Student: What surface does this helical minibinder cover on its target, a DUF4031 domain-containing protein from Cyanophyceae?

Target: MAICVDFLVLQYPKSKQVARCGNLWCHLFEDAGDVEALHEFAIAIGLKKKYFQSHRFLPHYDLTPTLRARALKAGAIEKSSAEIVRKARLENRNA

Starting binder: SEEEEAEVREIAALESESMVRGWQRMSLEELEQQRENMRRWLRELGPGAAEQAEDPEEELELRVQARLLSPEMYRRLEERIRRRRAQQ

Co-folded model of the target and the binder:
Amino acid sequence: MAICVDFLVLQYPKSKQVARCGNLWCHLFEDAGDVEALHEFAIAIGLKKKYFQSHRFLPHYDLTPTLRARALKAGAIEKSSAEIVRKARLENRNA
Amino acid sequence: SEEEEAEVREIAALESESMVRGWQRMSLEELEQQRENMRRWLRELGPGAAEQAEDPEEELELRVQARLLSPEMYRRLEERIRRRRAQQ
Repeated sequence: MAICVDFLVLQYPKSKQVARCGNLWCHLFEDAGDVEALHEFAIAIGLKKKYFQSHRFLPHYDLTPTLRARALKAGAIEKSSAEIVRKARLENRNA
Repeated sequence: SEEEEAEVREIAALESESMVRGWQRMSLEELEQQRENMRRWLRELGPGAAEQAEDPEEELELRVQARLLSPEMYRRLEERIRRRRAQQ
């Protein structure tokens, strides 16, 4: 049970205006689905709860590179989200 | 300032190696998409984006991103794609 960050991914720019605001993002998540712990951690590193993404398979916040570094210094661990999403999809399919 | 530049360098150093680890976990299709995205970023926006920042926090973010999306990182990504294709 841990607060995790995955890997920075460069998003496809939709326009020069969007690309100007920075295009590298990763996910901040809790690997057992403890959304309350995720919210507390996110607020502690300076995120606002309104930025929360209530994604069905991976509840998360999106982090920029600077916030990712801050999360790691605050105790988050690096972990791929891919297996968590895969497991969540399998559990949904079997339900 | 020198403190701001040191912060940018520290963050970029940490995150650049993390990006490489992330590439190791991607499919060839995902890697090729990252290369195309980075090629477009370098061509269209490049290192000058931070100069248009509206506040200091945005400027810091864009300076870090400019270091992470460098020609060196692009070259490393191209090499990884070439190696992956050779394994097929």

Tutor: It covers the target's loop around F7 to Y12, the stretch from A19 to L24, a helix bearing T66 and R68, and nearby E78. All structures and binding outcomes here are computed, not measured.

Student: Is the binder's E54->T variant predicted to bind better?

Tutor: No, it is predicted to be comparable. This loop glutamate forms a salt bridge with target R20, which threonine gives up. The bridge seems dispensable, or new contacts elsewhere make up for it. The starting design remains the incumbent.

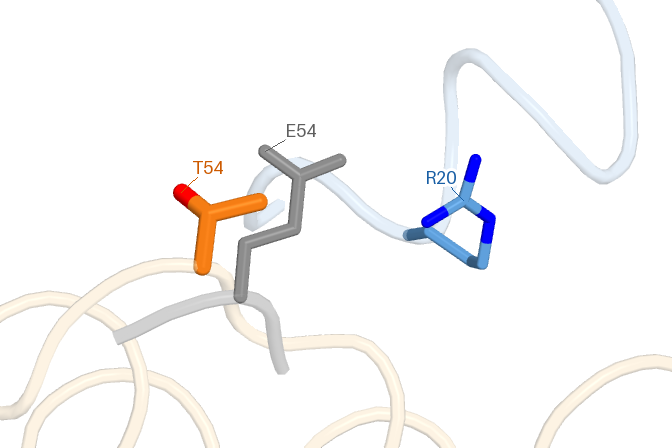
E54->T near target R20, with the old side chain gray, the new one orange and target residues blue. Only one of the repeated predictions is pictured each time, with dashes for its possible hydrogen bonds; the text goes by what most predictions agree on, which may be fewer bonds.

Student: What would you expect Q34->L + L69->I to do to binding?

Tutor: Probably weaken it, so neither is kept. In helix 2, leucine still touches target L10 but lacks glutamine's hydrogen bond to its backbone. The loop isoleucine keeps the contacts with target L10 and L24. The lost bond is a plausible cause, though the substitutions are not separated.

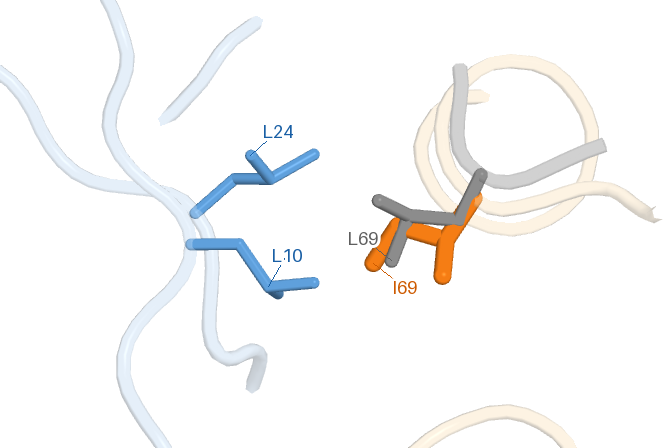
L69->I beside target L10 and L24.

Student: True or false: L62->R would cost the binder some binding.

Tutor: False; it gains predicted binding and becomes the incumbent. The helix 3 leucine only grazes target R20, C21 and G22, arginine finds no lasting partner, and binder E54 loses its salt bridge. The contacts do not explain the gain.

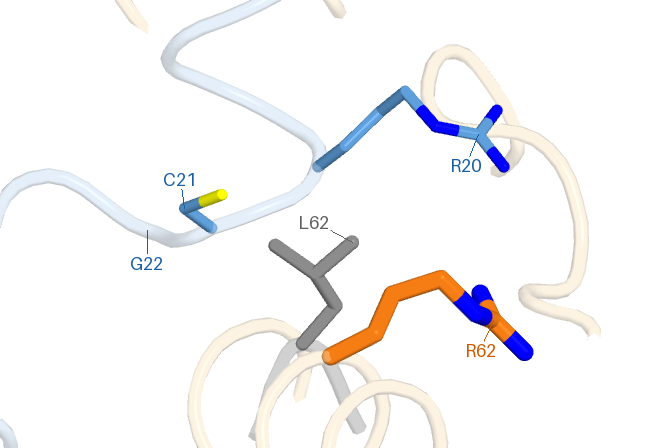
L62->R near target R20, C21 and G22.

Student: Is E15->Y predicted to improve on that?

Tutor: No, it is predicted to be far worse. From helix 1, glutamate rests against target L8, P65 and R68, forms a salt bridge with R68 and hydrogen-bonds to the A69 backbone. With tyrosine, the binder cannot be placed reliably. The ring may be too bulky here.

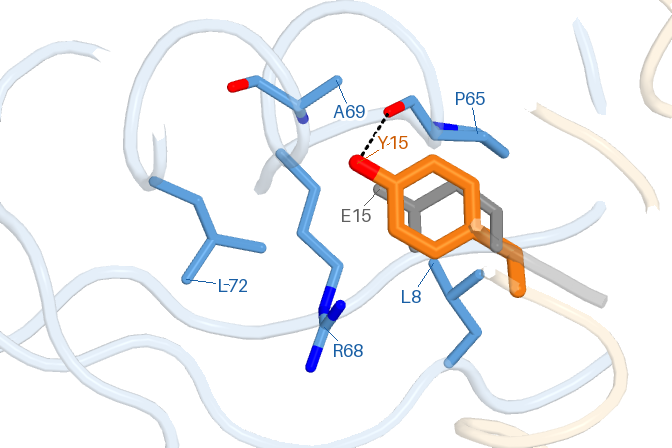
E15->Y among target L8, P65, R68 and A69.

Student: What do you expect from L60->I + V64->K?

Tutor: Probably much weaker binding, so the incumbent stays. Both original helix 3 residues lie against target T66. Isoleucine loses that contact, while lysine hydrogen-bonds to T66 and touches target P65. Binder I11 and L14 also lose their hold on that target helix, suggesting disturbed nonpolar packing, though either substitution could be responsible.

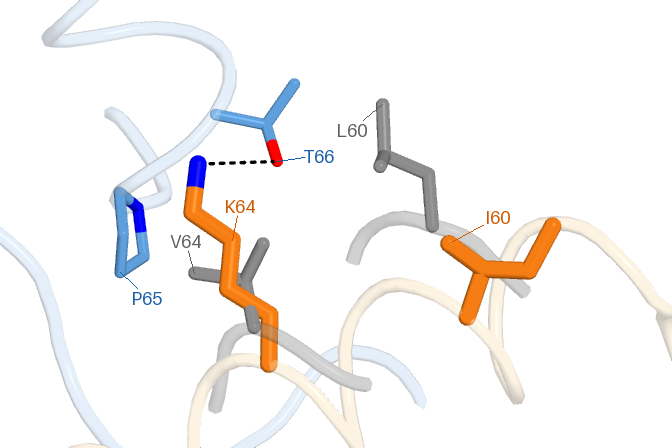
L60->I + V64->K beside target P65 and T66.

Student: True or false: R25->Y would cost binding.

Tutor: False; predicted binding is retained, without enough change to replace the incumbent. Like arginine, tyrosine sits against target F7 from helix 1, and it also reaches target S80. Binder I11 and L14 shed some contacts. Position 25 does not appear to need a charge.

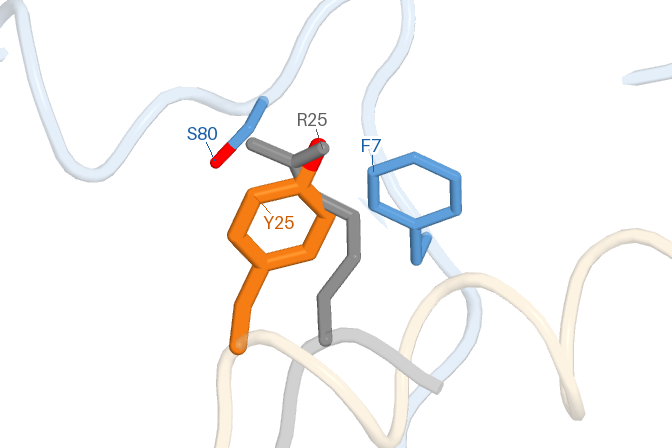
R25->Y beside target F7 and S80.

Student: Is E15->A + V20->I predicted to be the better binder?

Tutor: No, it is predicted to be comparable, and is not adopted. Alanine gives up the salt bridge to target R68 and only brushes target L8 and P65, while binder S18 gains contact with L8. Position 20, also in helix 1, has no steady partner before or after. So the bridge looks expendable in this pairing, which suggests that tyrosine's problem is fit.

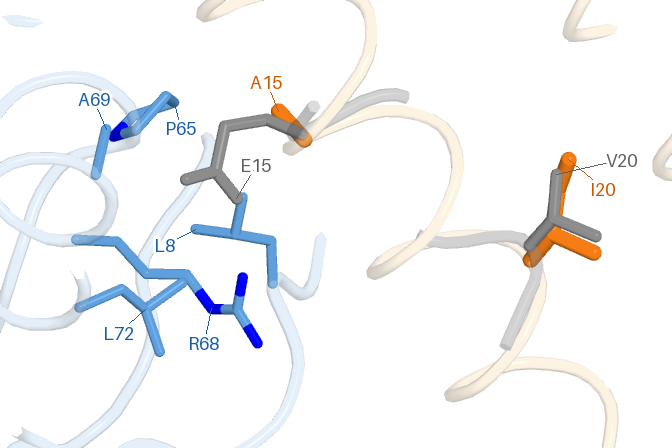
E15->A + V20->I, with target L8, P65, R68 and A69.

Student: What would R25->L + E44->L do to binding?

Tutor: Probably strengthen it; this pair joins L62->R in the incumbent. L25 keeps the contact with target F7. In helix 2, E44 hardly reaches target Y12, whereas L44 nestles against target P13, S15 and K16. Binder R40 gains packing and a backbone hydrogen bond at P13, although binder Q65 loses contacts. Leucine suits a proline ring and the carbon stem of lysine, so better coverage may explain the gain, but neither substitution is tested alone.

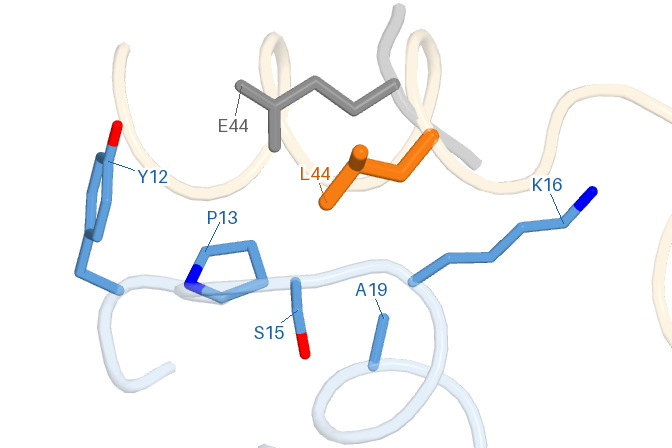
E44->L beside target Y12, P13, S15 and K16.

Student: True or false: R21->L + N37->D would cost binding.

Tutor: True, much of the predicted binding is lost, and the pair is dropped. Leucine in helix 1 still meets target F7 but loses arginine's salt bridge with target E78. Aspartate in helix 2 lacks asparagine's donor group, and the hydrogen bond to the target L10 backbone disappears. Binder R40 also lets go of target P13 and K14. Any of these losses could contribute.

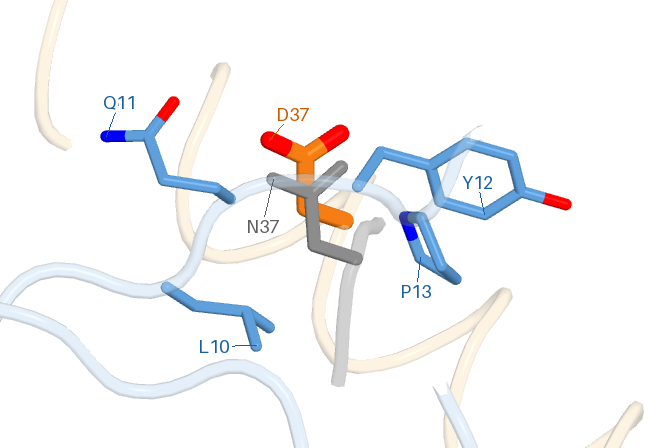
N37->D beside target L10, Q11, Y12 and P13.

Student: Is R21->Y + L60->I predicted to bind better?

Tutor: No, it is predicted to be far worse. The incumbent has R21 against target F7 and E78, and L60 against target T66; the variant has no dependable binding arrangement. Tyrosine cannot supply the salt bridge, but L60->I also appears in an earlier design that fares badly, so the cause is unresolved.

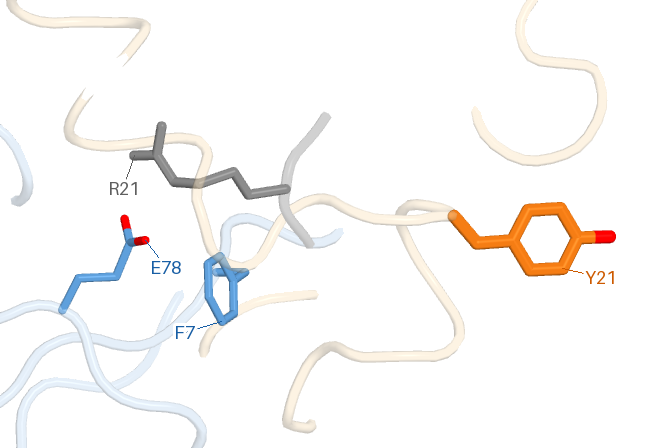
R21->Y near target F7 and E78, with the variant laid onto the earlier design's pose.

Student: What do you expect of A49->R + L69->Y?

Tutor: Probably weaker binding, so the incumbent holds. Both are loop positions. A49 has no steady partner, and arginine merely skims target K16 and R20, both positive like itself. Tyrosine keeps leucine's contacts with target L10 and L24, adding G22 and backbone hydrogen bonds to N23 and L24. Yet binder R40, W41 and L44 lose contacts, so local gains may come at helix 2's expense.

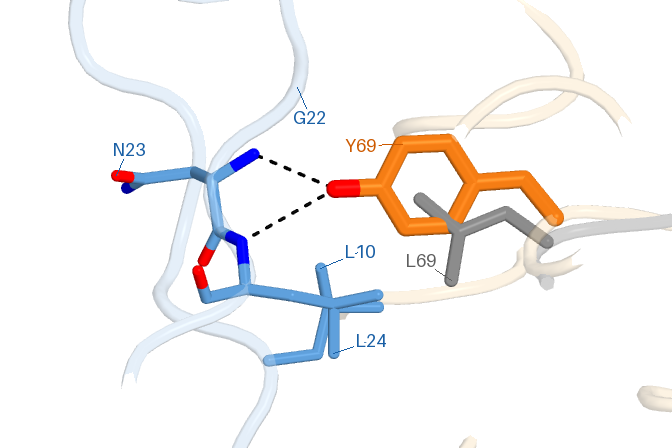
L69->Y beside target L10, G22, N23 and L24.

Student: True or false: E57->P would cost binding.

Tutor: True, predicted binding falls, and glutamate stays. It forms a salt bridge with target R70, while proline has no lasting target contact. Proline also lacks a backbone NH and could disturb helix 3, so charge may not be the whole explanation.

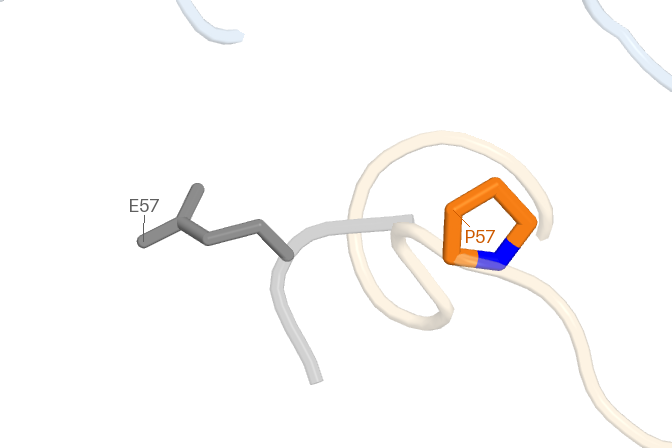
E57->P, with the old binder laid onto the new pose and no target residue close enough to draw.

Student: Is S18->E predicted to be better?

Tutor: No, it is predicted to be worse. This helix 1 serine hydrogen-bonds to both target R68 and E78. Glutamate makes a salt bridge with R68 but brings its negative charge close to E78. A small neutral hydroxyl probably suits these oppositely charged neighbors better, and it is kept.

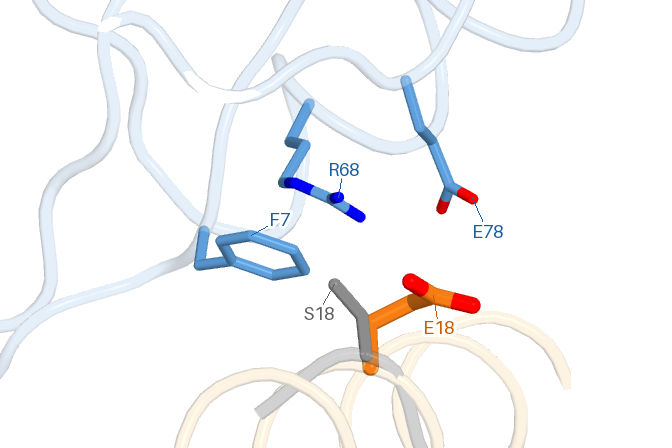
S18->E beside target F7, R68 and E78.

Student: What would E15->L do to binding?

Tutor: Probably weaken it greatly, so it is rejected. Glutamate contacts target L8, R68 and A69, while the leucine variant yields no trustworthy placement. Since alanine is tolerated alongside V20->I, charge loss alone seems insufficient. Leucine, like tyrosine, may put poorly fitting bulk into a partly polar site.

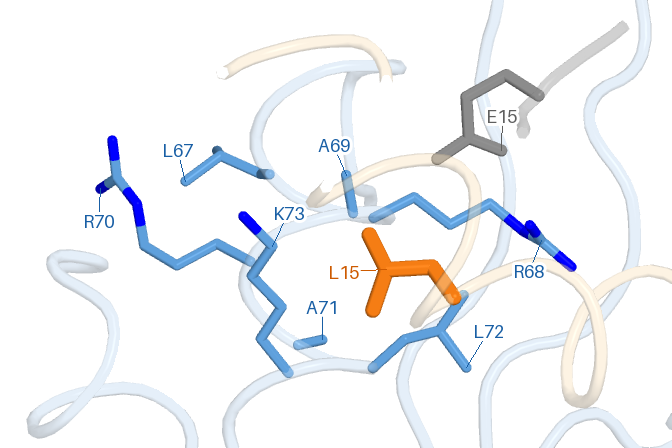
E15->L near target R68, A69 and L72, with the variant laid onto the earlier design's pose.

Student: True or false: M38->L would cost binding.

Tutor: False; predicted binding stays about the same, and the incumbent is unchanged. Either side chain reaches target L10 from helix 2, so this nonpolar contact seems to accept both shapes.

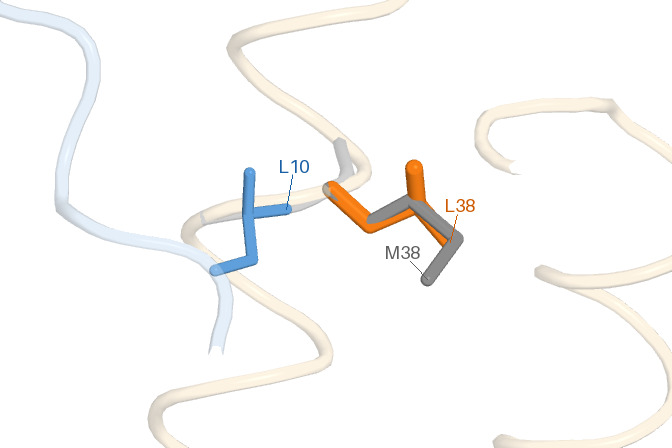
M38->L beside target L10.

Student: Is L45->Y predicted to bind better?

Tutor: No, it is predicted to be far worse. Leucine in helix 2 fits against target K16 and A19, but with tyrosine no convincing complex emerges. The larger, rigid ring may not have room there.

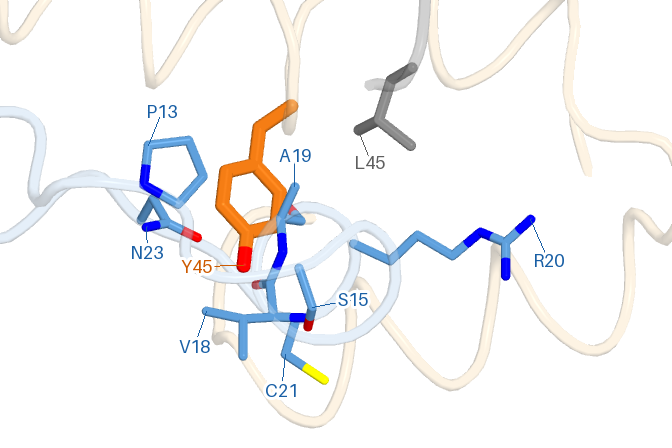
L45->Y near target P13, S15, A19 and R20, with the variant laid onto the earlier design's pose.

Student: Which design is best overall?

Tutor: The one carrying R25->L + E44->L + L62->R. It is predicted to bind far better than the start, with a confidently modelled interface.

Final binder: SEEEEAEVREIAALESESMVRGWQLMSLEELEQQRENMRRWLRLLGPGAAEQAEDPEEELERRVQARLLSPEMYRRLEERIRRRRAQQ

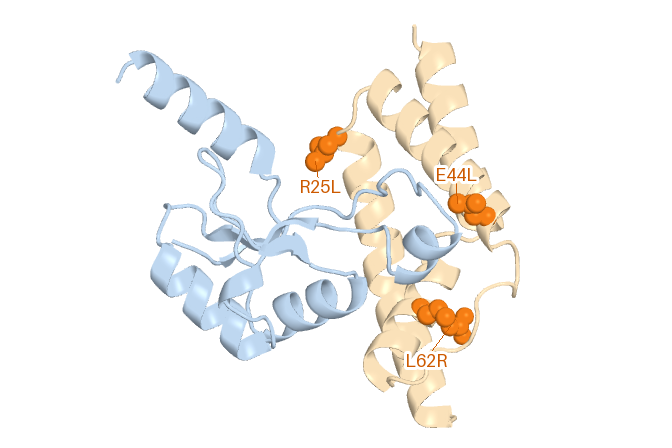
The final complex, with the target pale blue, the binder pale orange and side chains differing from the start as orange spheres.

Student: What does this target want from a binder?

Tutor: The predictions favor moderately sized nonpolar side chains at binder positions 44 and 45, covering target P13 to A19, along with leucine or methionine at 38 against target L10. Position 25 accepts several side chains against target F7. Arginine is favored over leucine at 62, for unclear reasons.

Among polar contacts, they favor small, neutral S18 between target R68 and E78, and E57 opposite target R70. Paired substitutions give less certain support for keeping binder R21 by target E78, the Q34 and N37 amides by the target L10 backbone, L60 and V64 against target T66, and L69 against target L10 and L24.

They disfavor leucine or tyrosine at binder position 15, where glutamate fits and alanine seems tolerated, as well as tyrosine at 45, proline at 57 and a negative charge at 18 beside target E78.